# Side-chain substitutions in a nanobody designed against a DUF551 protein

The target is a DUF551 domain-containing protein, possibly one domain of it, and the binder is a nanobody. Every structure and effect described here is computed, not measured.

Target sequence: MIHEARHKMSDGFGIDWISVDERLPESKEGQWSKDVIALSDSGDVFKLAFMGGYWQRTQAFIDSGATKVTHWMPLIYPDD

Starting nanobody: EVQLVESGGGLVQAGGSLRLSCVASGIILRGRALAWYRQPPGNERDWVATIWRRSTVYADSVKGRFTVSRDNAKNTLYLQMNSLEPEDTATYYCWDYRSQIWGQGTLVTVSS

Predicted complex (target, then binder):
Amino acid sequence: MIHEARHKMSDGFGIDWISVDERLPESKEGQWSKDVIALSDSGDVFKLAFMGGYWQRTQAFIDSGATKVTHWMPLIYPDD
Amino acid sequence: EVQLVESGGGLVQAGGSLRLSCVASGIILRGRALAWYRQPPGNERDWVATIWRRSTVYADSVKGRFTVSRDNAKNTLYLQMNSLEPEDTATYYCWDYRSQIWGQGTLVTVSS
């Protein structure tokens, strides 16, 4: 995975977005996932992590009025 | 051919400002998730900010100082950098999530 990133299909929202109903960020039990770009039901984007069924709830997320994450994309770190 | 071309970099004193541009050809930026990354000399490329429609998210190190915007008519992504610090010295790259294309980069050097 580190030396090669593979695309994942999003649902009908956008080609690059991954639906939370299709796939969730990988996390080990008891640990936060790597940060991702998360799209909420409010239409805003956030940098959030995922752990065991729960999305991180930052102050920015709360202040936006968002109630759930609907889609996400990985942060891309190119392999040079 | 799809290209992203960054420009606007240069030498600036600490506390100064610069605006970087990323002009796209071969793709339409409207409706895309786009990002700025930077690579400090001798270091790995780091995420700076992402824009989706009218919503933006920033790395903690630049929040409050940097602003991303786009001009769909000009097919251009911007990064307004204010209150520049020597630690902001890096080559800055724009990134298109859908095509997974980088630009060539534009160097910003911040002197104390």

Numbering is sequential along each chain and follows no antibody scheme. The nanobody's CDR2 lies against the target strand running from G43 to K47, while CDR3 reaches target D16, M73 and I76. The framework joins in: Y37 hydrogen-bonds to the backbone of target I76, and W47 rests on target I37, K47 and L75.

Substitutions are all in the nanobody. Each candidate is made from, and compared with, the best design so far, the incumbent.

## 1. T50N/S55Y/R98K

T50 touches target I37, S55 hydrogen-bonds to target D44 and the V45 backbone, and R98 forms a salt bridge with target D16. With T50N/S55Y/R98K, computed binding goes down sharply. No reliable pose emerges, and the three effects cannot be separated.

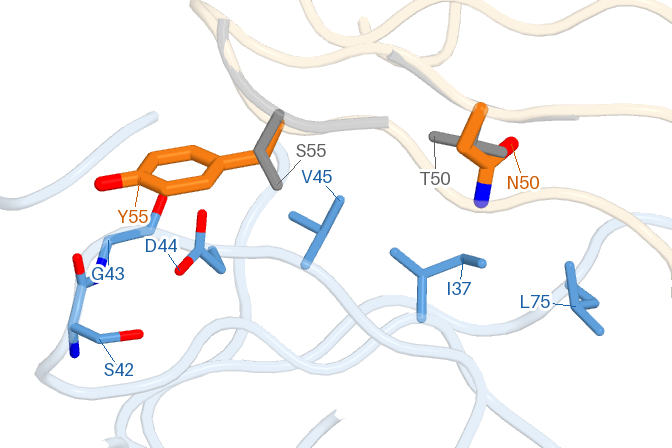
S55Y and T50N laid onto the earlier pose near target I37, D44 and V45, with old side chains gray, new ones orange and target residues blue. The close-ups each come from a single predicted structure, whose polar contacts are dashed; the text goes by what most predictions agree on, which may be fewer bonds.

## 2. Y97V

Y97, in CDR3, lies against target D16 and M73. Y97V brings a predicted gain and becomes the incumbent. Valine keeps both contacts, so the ring appears dispensable. Nanobody W47 picks up target Y77 while nanobody R45 loses target P78, an exchange that does not clearly explain the gain.

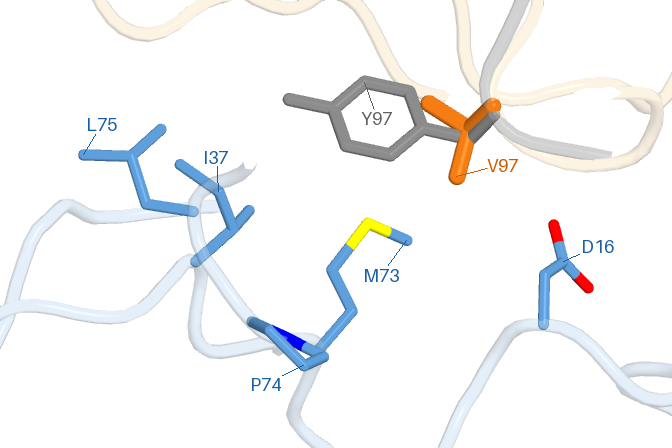
Y97V with target D16 and M73.

## 3. V57W

V57 sits on the target strand at V45, F46 and K47. Predicted binding is far weaker with V57W. The complex has no dependable pose, perhaps because an indole is too bulky to lie where valine does.

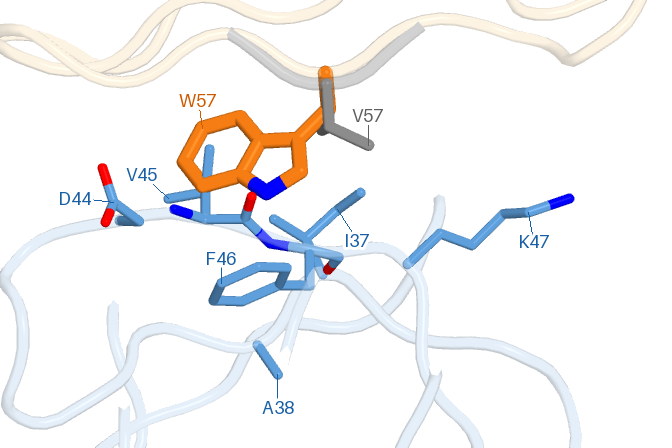
V57W laid onto the earlier pose beside target V45, F46 and K47.

## 4. W52Y/Q100R

W52, in CDR2, contacts target F13, W17 and V45, whereas Q100, in CDR3, has no lasting partner. W52Y/Q100R is predicted to bind more tightly and is carried forward. Tyrosine keeps W17 and V45 and trades F13 for L39, while R100 makes no consistent contact. The smaller ring may suit this hydrophobic patch, though neither substitution is tested alone.

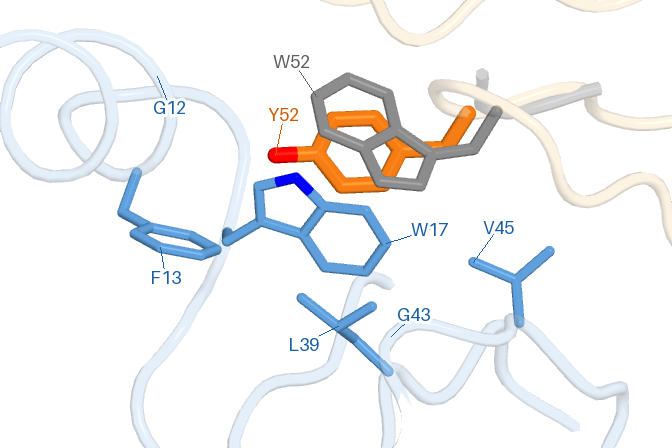
W52Y among target F13, W17, L39 and V45.

## 5. A33P

A33, in CDR1, only grazes target M73. A33P is predicted to be tolerated, with essentially no change, and the incumbent stays. Proline rests against target D16 and M73, but the added contact brings no evident benefit.

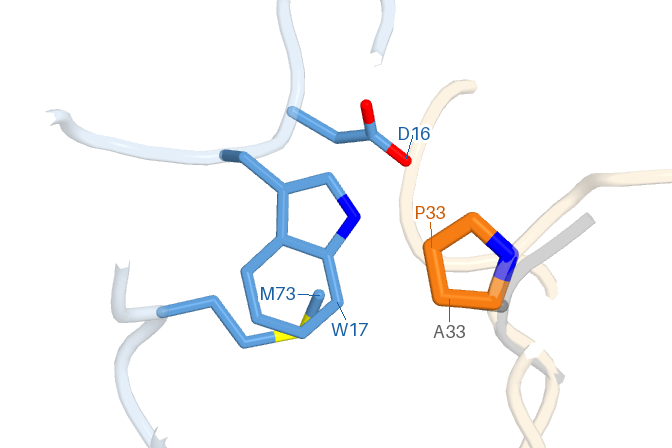
A33P near target D16, W17 and M73.

## 6. Y52L/R53P

Y52 covers target W17, L39 and V45, and its neighbor R53 has no regular contact. Y52L/R53P produces a large predicted loss. The binder's placement becomes uncertain: leucine may fill the aromatic site poorly, or proline may distort CDR2.

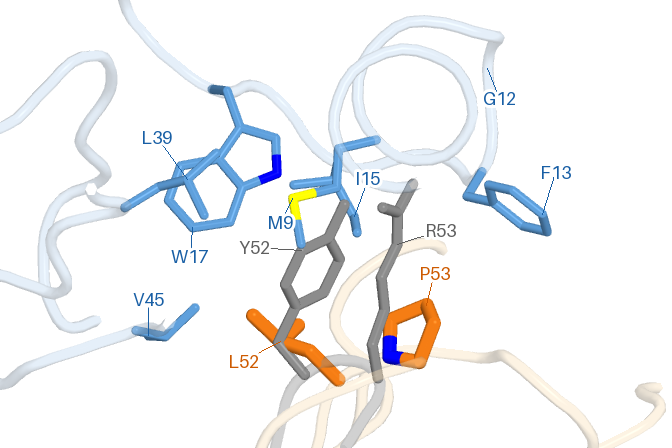
Y52L and R53P near target F13, W17, L39 and V45.

## 7. V57D

V57D puts a carboxylate where valine meets target V45, F46 and K47. Computed binding goes down steeply. No convincing pose remains. Despite the nearby lysine, burying a charge against this strand probably costs too much.

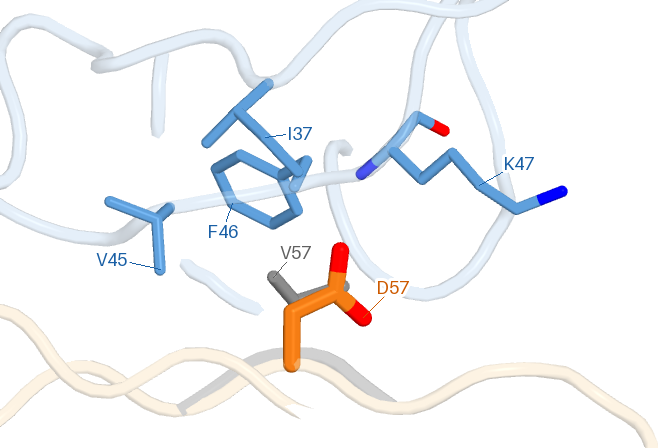
V57D laid onto the earlier pose beside target V45, F46 and K47.

## 8. S55R

S55 touches target D44 and hydrogen-bonds to the backbone of target V45. S55R is predicted to be severely damaging. Arginine forms a salt bridge with D44, and nanobody A33 settles on target M73, but the backbone bond disappears. A surface charge pair apparently cannot replace serine's close fit to the strand.

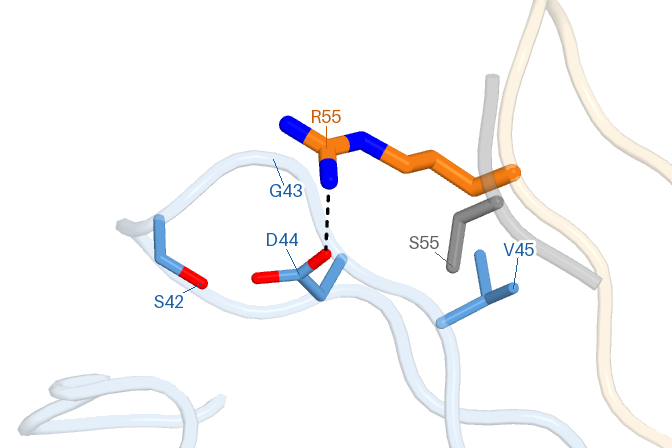
S55R beside target D44 and V45.

## 9. Y52F/S55T

Y52F/S55T removes a hydroxyl from the ring on target W17, L39 and V45, and adds a methyl to the serine bonded to the V45 backbone. Predicted binding is much weaker. Conservative as both substitutions look, no trustworthy pose is found. Crowding beside the strand is one possibility, but the lost hydroxyl could also matter.

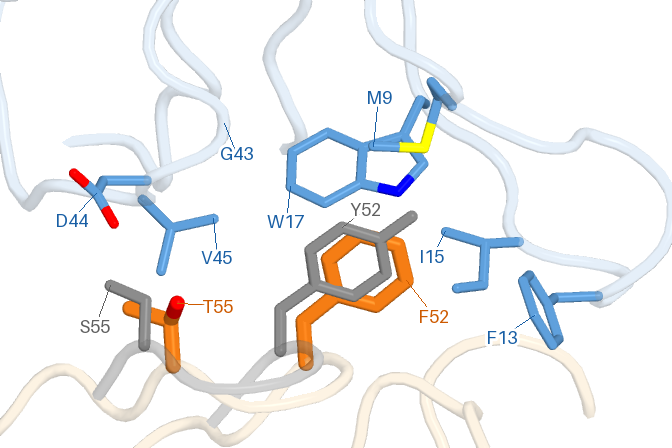
Y52F and S55T near target W17, D44 and V45.

## 10. W95L

W95, at the base of CDR3, leans on target I76. With W95L, computed binding goes up, giving a new incumbent. Leucine keeps that contact, nanobody R100 now reaches I76 too, and nanobody W102 meets both I76 and Y77. The smaller hydrophobic side chain may let this target loop nestle closer.

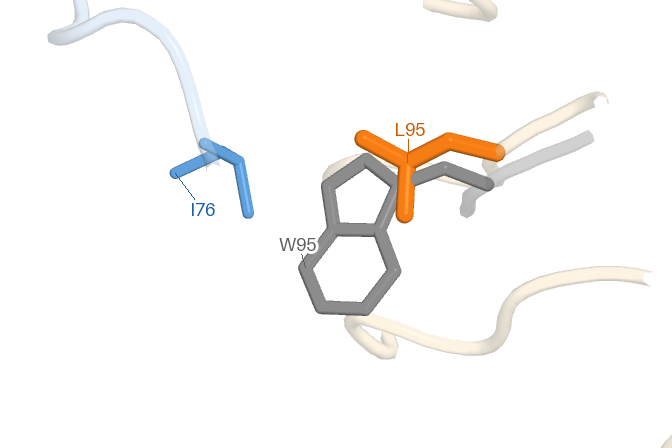
W95L beside target I76.

## 11. L95H/V97K/R98Y

In CDR3, L95 contacts target I76, V97 contacts target M73, and R98 pairs with target D16. L95H/V97K/R98Y is predicted to bind more weakly and is set aside. H95 hydrogen-bonds to target D80, K97 bonds to the backbone of target P74 and L75, and Y98 lies along target G14 to D16. These additions may not repay the loss of the D16 salt bridge and of leucine's packing on I76.

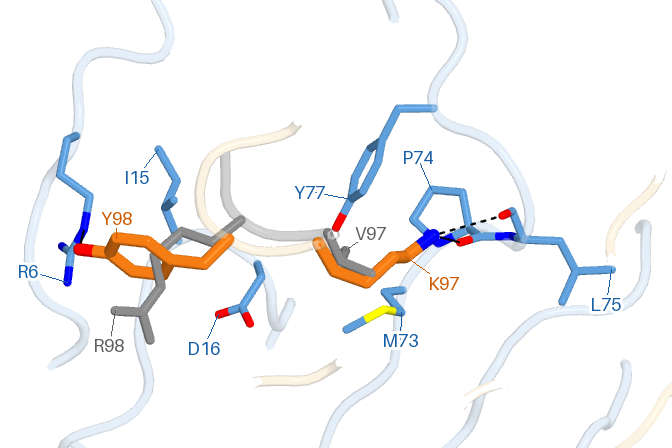
V97K and R98Y near target D16, M73, P74 and L75.

## 12. S55V

S55V replaces the serine that touches target D44 and bonds to the V45 backbone. The predicted loss is large. The binder has no well-defined pose, plausibly because valine adds branching and lacks a hydroxyl for hydrogen bonding.

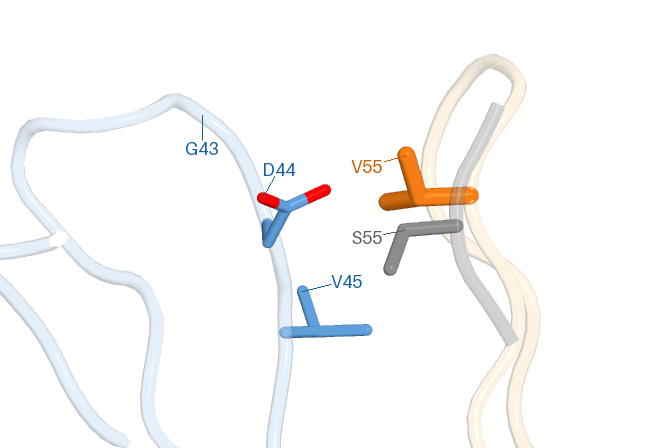
S55V near target G43, D44 and V45.

## 13. Y52D

In the incumbent, Y52 contacts target F13, W17, L39 and V45. Y52D is predicted to bind far more weakly. No credible pose results. A short, charged side chain is probably a poor cover for this hydrophobic cluster.

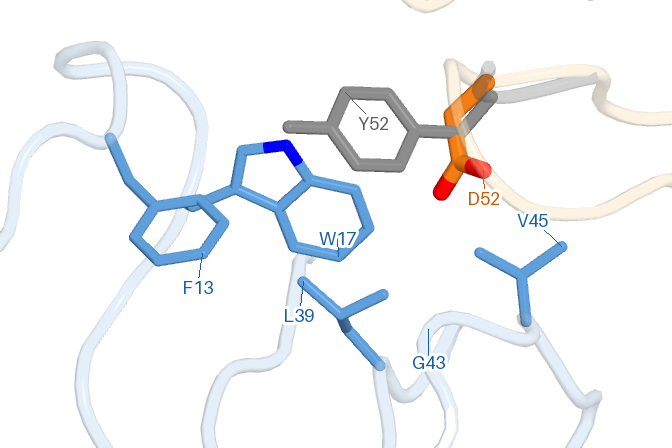
Y52D laid onto the earlier pose among target F13, W17, L39 and V45.

## 14. T50K/Y52N/S55G

T50K/Y52N/S55G alters the CDR2 residues that meet target I37, the cluster around W17, and the strand at D44 and V45. Computed binding goes down a long way. The pose is unresolved. A charge beside I37, the missing ring and the missing serine hydroxyl could each contribute.

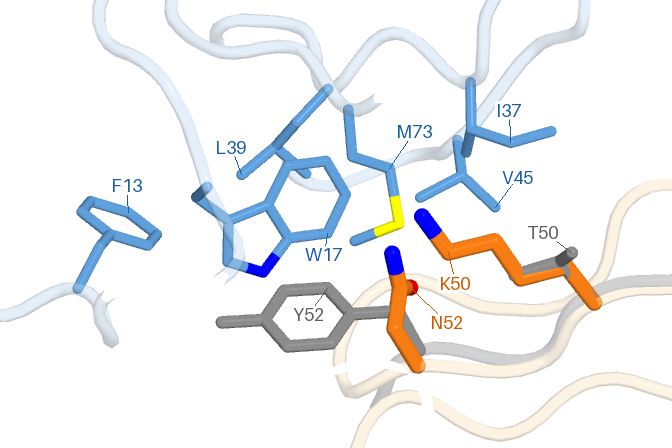
T50K and Y52N laid onto the earlier pose near target W17, I37, L39 and V45.

## 15. A33P/T50L/V97R

A33 skims target M73, T50 touches target I37, and V97 rests on M73. A33P/T50L/V97R is predicted to be advantageous and takes over as the incumbent. P33 contacts target D16, W17 and M73, and L50 spans target I37 and V45. R97 lies against target M73 and Y77 and hydrogen-bonds to the P74 and L75 backbone. Nanobody Y37 moves its backbone bond from target I76 to L75, and nanobody D60 gains a salt bridge with target K47.

Proline alone was neutral earlier, so fuller hydrophobic packing at 50 or the bonds at 97 may matter more. However, lysine made similar bonds in candidate 11, a predicted loss.

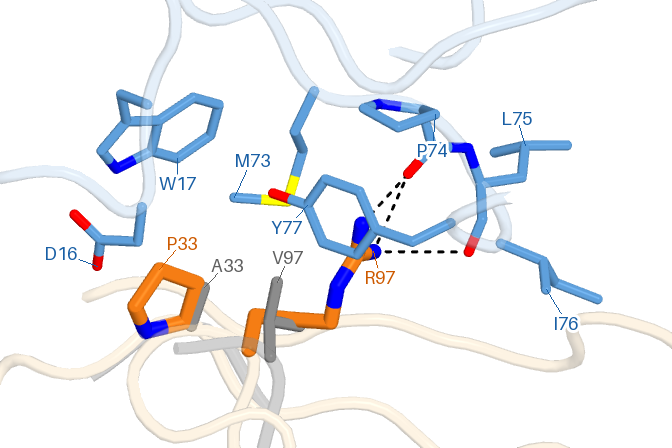
V97R and A33P with target D16, W17, M73, P74, L75 and Y77.

## 16. S55Y/V57F/R100V

S55 and V57 hold the target strand from D44 to K47, while R100 now touches target Y77 and forms salt bridges with D79 and D80. With S55Y/V57F/R100V, predicted binding is very much weaker. The nanobody adopts a different pose, in which Y55 has no stable partner, F57 meets target W17 and V45, and V100 only brushes target I76. The rings probably do not fit the original strand contact, and the salt bridges at 100 are gone too.

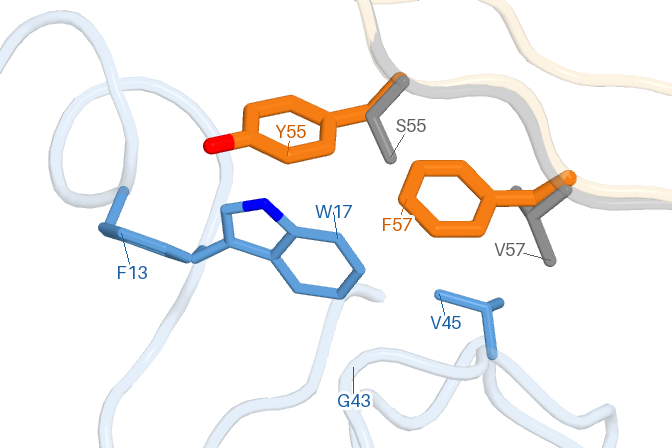
V57F and S55Y, with the old binder laid onto the new pose, near target F13, W17 and V45.

## 17. I28T/R30E

Neither I28 nor R30, both in CDR1, makes sustained contact with the target. I28T/R30E leaves computed binding about the same, and the incumbent is retained. The new residues also stay clear, which likely explains why even a charge reversal is tolerated.

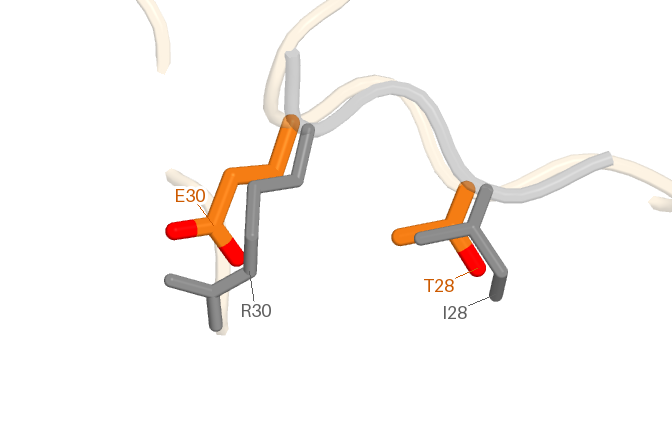
I28T and R30E, with no target residue close enough to be drawn.

## 18. P33T/L50T/Y52F

P33 contacts target D16, W17 and M73, L50 covers target I37 and V45, and Y52 meets target W17, L39 and V45. P33T/L50T/Y52F gives a predicted loss and is not kept. The pose shifts. T33 hydrogen-bonds to W17 and F52 still occupies the hydrophobic cluster, but T50 no longer reaches V45. Nanobody D60 loses its salt bridge, and nanobody R97 its bond to target L75. Thinner packing at 50 may contribute, though no substitution is isolated.

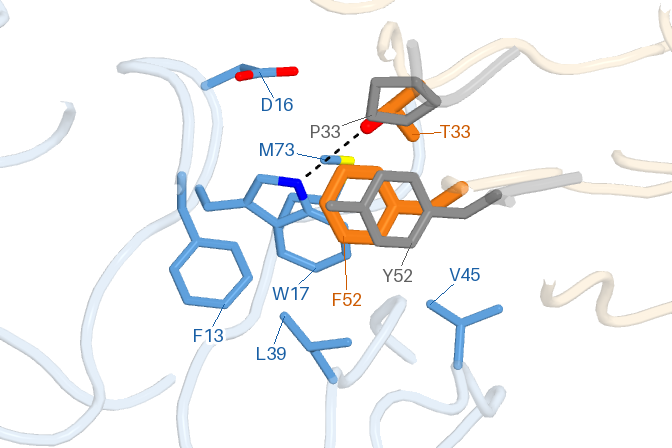
Y52F and P33T near target D16, W17, L39, V45 and M73.

## The resulting design

Candidate 15 is the best overall, carrying A33P/T50L/W52Y/W95L/Y97R/Q100R. Its interface is modelled with confidence, and its predicted binding is far stronger than that of the starting design.

Final nanobody: EVQLVESGGGLVQAGGSLRLSCVASGIILRGRPLAWYRQPPGNERDWVALIYRRSTVYADSVKGRFTVSRDNAKNTLYLQMNSLEPEDTATYYCLDRRSRIWGQGTLVTVSS

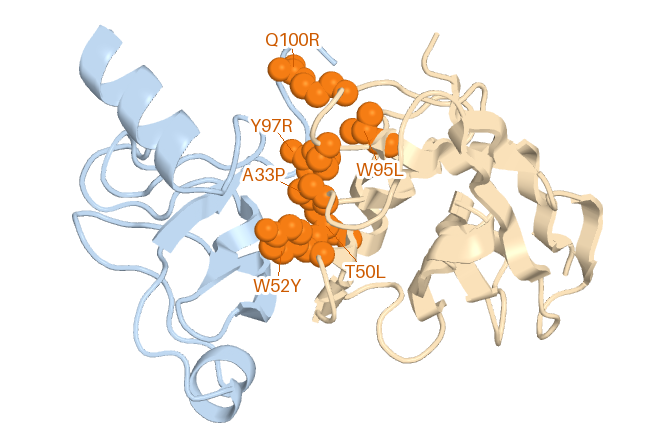
The whole final complex, with the target pale blue, the binder pale orange and side chains that differ from the start as orange spheres.

## What the target wants

The predictions favor a close CDR2 fit along the target strand: serine at 55 for the V45 backbone and compact, nonpolar valine at 57. They also favor an aromatic ring at 52 over target W17, L39 and V45, with tyrosine in the best design. Leucine at 50 and proline at 33 extend this packing, though their individual benefit is unproven.

Along the target's C-terminal loop, leucine is preferred to tryptophan at 95, and framework Y37 and W47 supply further contact. The best design uses arginine at 97 for the backbone of target P74 and L75, at 98 for target D16, and at 100 for target D79 and D80, while nanobody D60 pairs with target K47.

The predictions argue against replacing S55, placing bulk or negative charge at 57, or putting a short polar residue at 52. A new salt bridge is unlikely to be worth disturbing the fit along the strand.